The surface this binder covers, on a bacterial DRTGG domain-containing protein, is built from short helices and their neighboring loops. It mixes leucine and methionine with charged and polar side chains, and the binder lays its second and third helices across it.

Target sequence: MKLSEIIDLTNAKVVAGDAEKDRELLRAFSSDLMSDVLTLDTEHILLITGLTNLQIVRTAEMADIEVVLLARNKTATPEMIELANETGLVLLETPFSIYRASGLLFQNGLDPVY

Starting binder: SRRARRLIREIERGVVELIGLLNRRERRDRGTRANRRYLRRAEKLRRQVRRVRDDPTVEDVIDLATLLVILARLVAAQ

Every structure here is computed, and every verdict on binding is a prediction from a modeled interface, with nothing measured. Each variant edits the binder and is compared with the template, the best design so far.

## Positions 41, 51 and 60

What does R41→I/R51→S/D60→L do, when R41 hydrogen-bonds to the target's backbone at L38 and L40, and R51 and D60 form salt bridges with target E61 and R58, respectively?

The variant is a much poorer predicted binder. I41 still rests against target L38 and M62, but those polar links are gone. Their loss is the likely cause, though no single edit can be blamed.

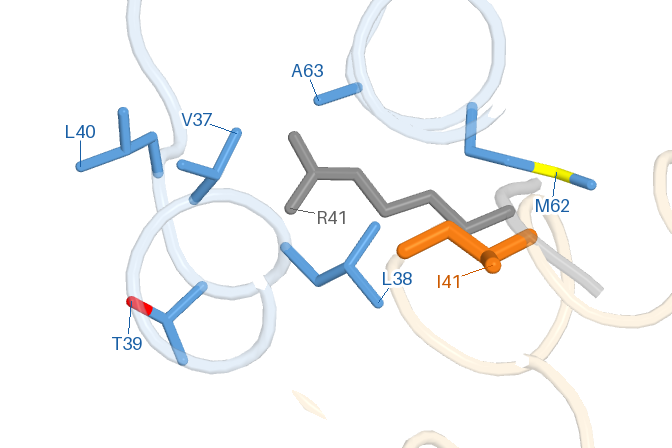
R41→I near target L38, L40 and M62, with the old side chain in gray, the new one in orange and target residues in blue. In every panel, a dashed line is a polar contact in that particular model; the text counts only contacts that most of the models share.

## Positions 67 and 74

Binder L67 lies against target Q55, R58 and M62, and L74 against target L38 and T39. How does L67→Q/L74→E fare?

It scores far below the template, and the model cannot place it reliably. Putting polar groups on the third helix's greasy face probably makes that face costly to bury.

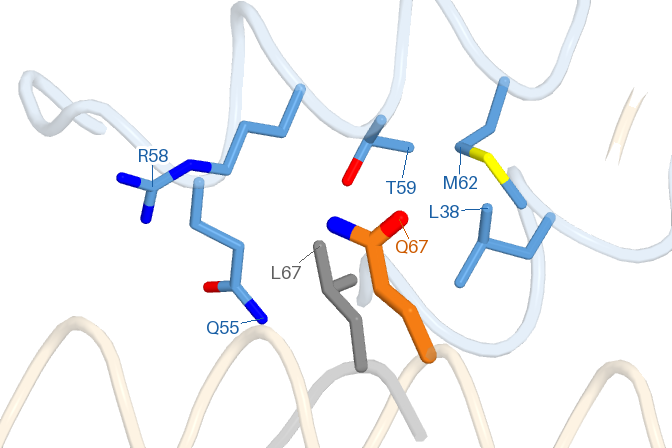
L67→Q beside target Q55, R58 and M62.

## Positions 63 and 74

What about D63→I/L74→R, given that D63 pairs with target R58 and hydrogen-bonds to target Q55, while L74 covers target L38 and T39?

Predicted binding is much poorer. I63 touches target L54, Q55 and R58 without the polar bonds, and R74 keeps only target T39. Each position seems to have been given the chemistry that suits the other.

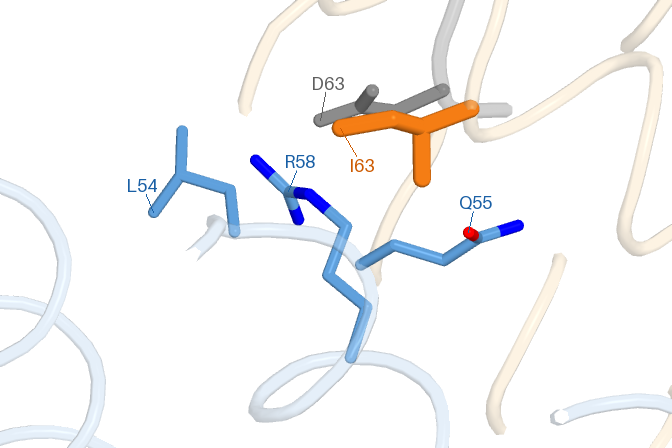
D63→I beside target L54, Q55 and R58.

## Positions 37 and 59

Binder R37 bonds to the backbone of target T39 and pairs with target D41, while E59 grazes target L54. Where does R37→L/E59→V land?

It scores above the starting design and becomes the template. L37 nestles against target T39 and D41, and binder R40 takes up a salt bridge with that aspartate. V59 remains marginal. Leucine may supply packing while its neighbor handles the charge, but the edits are not tested separately.

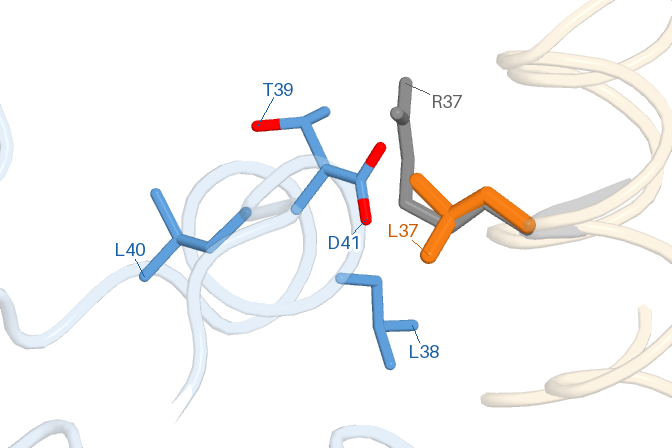
R37→L beside target T39, L40 and D41.

## Positions 37, 44 and 60

How does L37→Q/K44→L/D60→E compare, with L37 resting on target T39 and D41, K44 pairing with target D64, and D60 with target R58?

This is a far poorer predicted binder. Q37 gains a backbone hydrogen bond to target L40, but both edited salt bridges disappear. E60 keeps its charge yet hardly meets target R58, suggesting that length matters too.

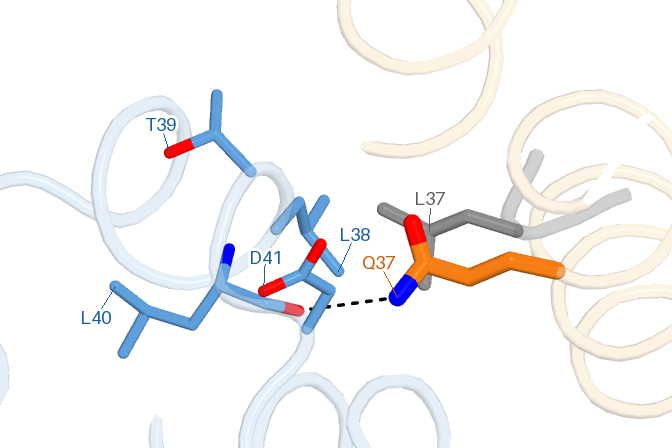
L37→Q beside target T39, L40 and D41.

## Positions 37 and 38

Binder L37 sits on target T39 and D41, and Y38 brushes target L38 and T39. What comes of L37→K/Y38→D?

The variant scores below the template. K37 touches target D41 without forming a salt bridge, D38 finds no lasting partner, and binder R40 shifts to target D64. Reduced cover over target T39 may explain the drop.

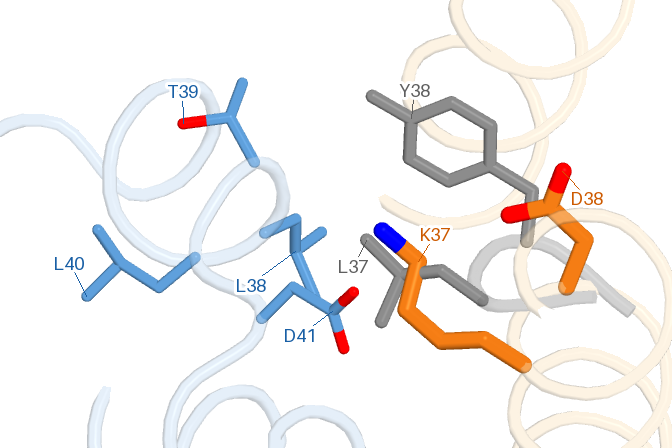
L37→K/Y38→D near target L38, T39 and D41.

## Positions 33, 38 and 60

What happens with R33→M/Y38→W/D60→N, where R33 pairs with target D41, Y38 skims target L38 and T39, and D60 pairs with target R58?

It falls far below the template. W38 does settle against target T39, but neutral M33 and N60 give up their salt bridges, which the extra packing apparently cannot repay.

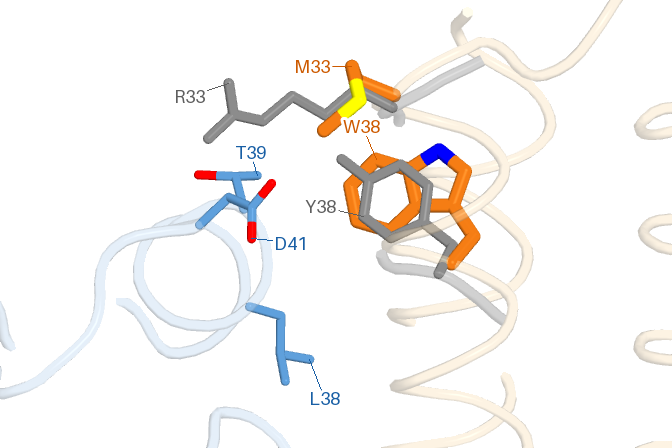
Y38→W/R33→M near target L38, T39 and D41.

## Positions 38, 44 and 74

Binder Y38 lightly touches target L38 and T39, K44 meets target M62 and D64, and L74 leans on target T39. How does Y38→N/K44→M/L74→E do?

It is a poorer predicted binder. M44 lies against target E61 and M62 but loses the salt bridge, while N38 and E74 contribute little contact. Since a pose survives with E74 here, L67→Q is the likelier reason the earlier pairing lost its own.

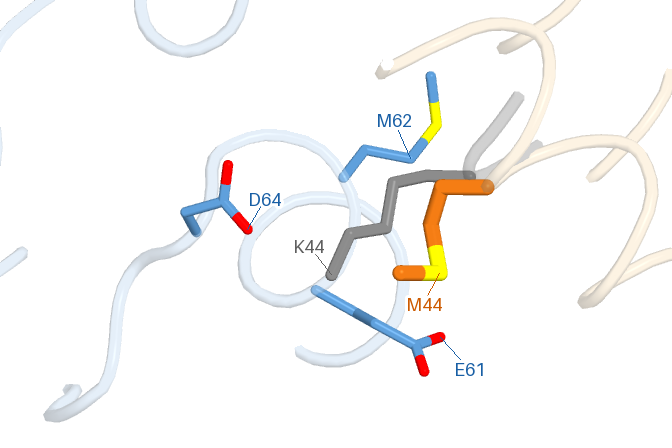
K44→M beside target E61, M62 and D64.

## Positions 48, 67 and 74

What follows from Q48→K/L67→A/L74→D, when Q48 hydrogen-bonds to target R58 and E61, L67 spans target Q55, R58 and M62, and L74 touches target T39?

The variant scores far below the template, with no dependable docked structure. Shrinking one leucine and charging the other plausibly strips away essential packing, and lysine cannot accept hydrogen bonds as glutamine can.

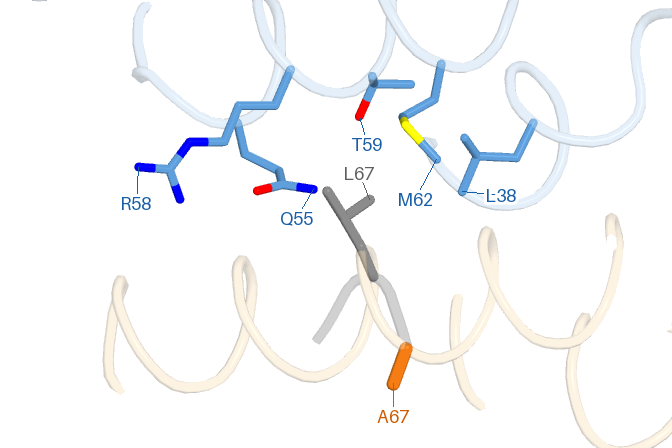
L67→A beside target Q55, R58 and M62.

## Positions 48 and 67

Binder Q48 bonds to target R58 and E61, and L67 contacts target Q55, R58 and M62. What does Q48→R/L67→S give?

A much poorer predicted binder, again with an uncertain placement. Serine is probably too small and polar to stand in for leucine, and arginine could put unwelcome positive charge beside target R58.

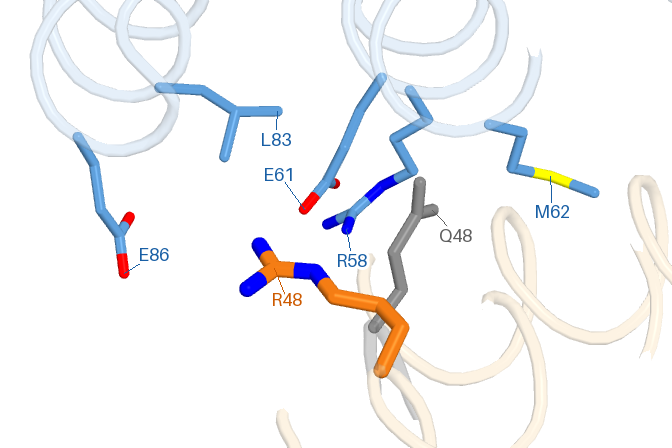
Q48→R near target R58, E61 and M62.

## Positions 40, 44 and 51

How does R40→Q/K44→N/R51→Y fare, given that these residues form salt bridges with target D41, D64 and E61, respectively?

It ranks below the template. Q40 and N44 both hydrogen-bond to target D64, Y51 just grazes target E86, and binder R47 steps in to pair with target E61. Neutral hydrogen bonds seem an incomplete substitute along this acidic edge.

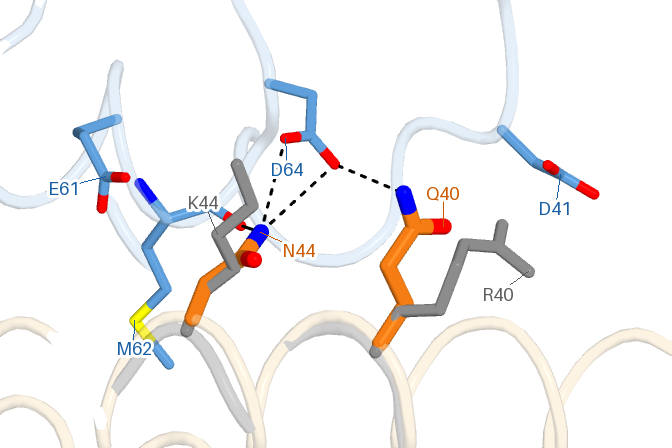
K44→N/R40→Q near target D41, M62 and D64.

## Positions 59, 67 and 71

Binder V59 skims target L54, L67 rests on target Q55, R58 and M62, and L71 brushes target M62. What is the effect of V59→A/L67→I/L71→M?

Predicted binding is far poorer. M71 packs against target M62, but A59 loses touch, I67 no longer reaches target Q55, and binder D63 drops its hydrogen bond there. All three edits are nonpolar, so shape probably matters, perhaps through isoleucine's branch close to the backbone.

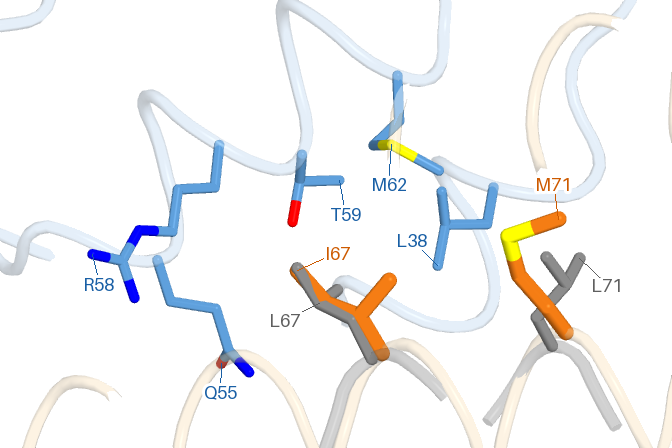
L67→I/L71→M near target Q55, R58 and M62.

## Positions 45 and 74

With binder L45 against target M62 and L74 against target T39, what does L45→R/L74→F do?

It scores far below the template and yields no trustworthy pose. Arginine may bring charge into the nonpolar contact with target M62, or phenylalanine may be too bulky. This variant cannot tell the two apart.

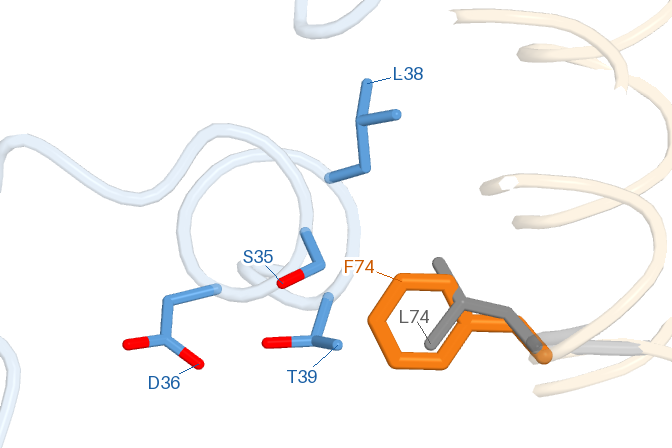
L74→F near target S35, L38 and T39, with the variant laid onto the earlier design's pose.

## Positions 41 and 59

Binder R41 hydrogen-bonds to the target's backbone at L38, L40 and M62, while V59 grazes target L54. How does R41→L/V59→I compare?

It is a much poorer predicted binder. I59 stays peripheral, and L41 touches target L38 and M62 with no hydrogen bonds. As with isoleucine earlier, a nonpolar side chain at 41 probably leaves backbone oxygens without a partner.

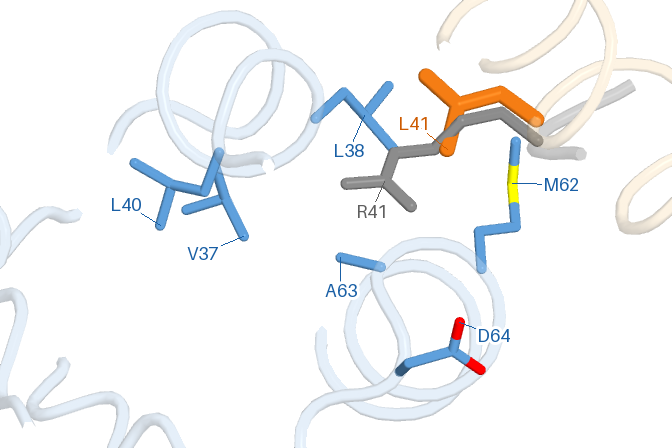
R41→L beside target L38, L40 and M62.

## Positions 66 and 69

What does T66→D/V69→R change, when T66 only brushes target Q55 and V69 has no regular target contact?

This is a better predicted binder, and it becomes the template. D66 hydrogen-bonds to target Q55, whose amide is a natural donor for a carboxylate. That bond is the visible explanation, though R69, still clear of the target, could help indirectly.

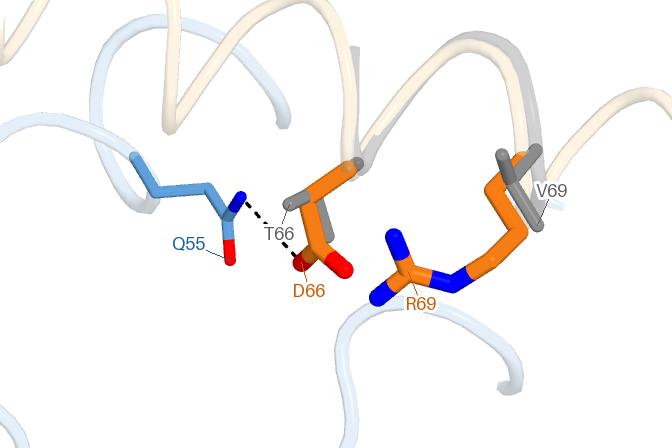
T66→D/V69→R, shown with target Q55.

## Positions 41 and 44

Binder R41 bonds to the target's backbone at L38, L40 and M62, and K44 pairs with target D64. Where does R41→Q/K44→N land?

It scores below the template. Q41 keeps the bond to target L38, and N44 hydrogen-bonds to target D64 and the nearby backbone. The lost salt bridge may matter, as may glutamine's shorter reach.

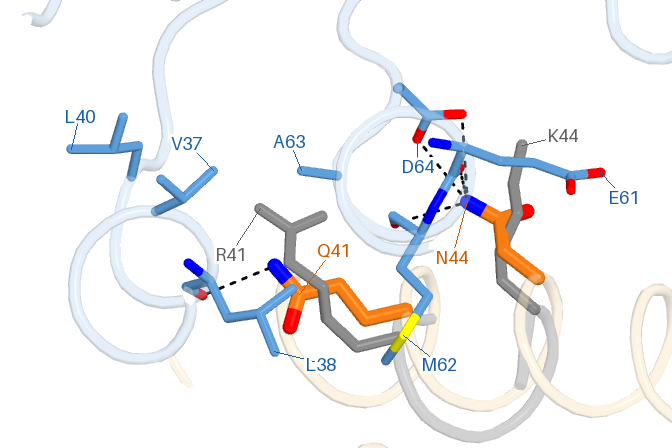
R41→Q/K44→N near target L38, M62 and D64.

## Positions 41, 54 and 64

How does R41→Q/D54→G/L64→Y fare, with R41 bonded to the target's backbone, D54 in a binder loop away from the target, and L64 skimming target R58?

It scores above the template and replaces it. Y64 both lies against target R58 and hydrogen-bonds to it, Q41 holds the backbone of target L38, and G54 stays out of contact. Tyrosine is a plausible source of the gain, though it is not isolated. Glutamine appears tolerable at 41, which casts suspicion on K44→N in the previous variant.

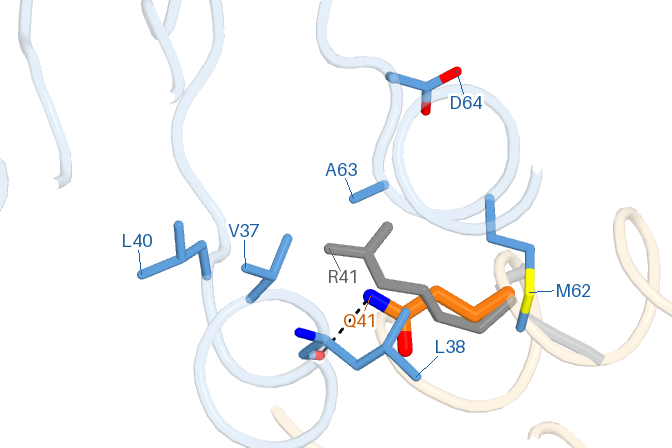
R41→Q beside target L38, L40 and M62.

## What the target asks for

That variant is the best overall and a far better predicted binder than the start, with a confidently modeled interface. It carries R37→L/R41→Q/D54→G/E59→V/L64→Y/T66→D/V69→R.

Final binder: SRRARRLIREIERGVVELIGLLNRRERRDRGTRANRLYLRQAEKLRRQVRRVRGDPTVVDVIDYADLLRILARLVAAQ

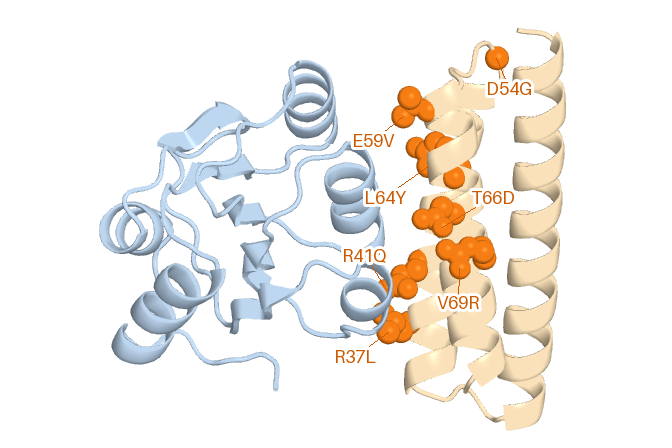
The final complex, with the target in pale blue, the binder in pale orange and side chains that differ from the start as orange spheres.

The predictions favor a nonpolar center with matched charges around it, though every lesson comes from combined edits. Binder L45 and L67 cover target M62, while L37 and L74 lie over target T39. Binder position 41 suits a hydrogen-bond donor, arginine or glutamine, that reaches the target's backbone.

Along the acidic edge, the favored binder residues are basic: R33 and R40 for target D41, K44 for target D64, and R51 for target E61. Target R58 is best surrounded by the binder's short acids D60 and D63, together with Q48 and Y64, while binder D66 meets target Q55.

The predictions argue against replacing binder L67, even with isoleucine, and against charge or extra bulk at 74. They also disfavor a purely nonpolar residue at 41, a positive charge at 48, and giving up the salt bridges at 44 and 60.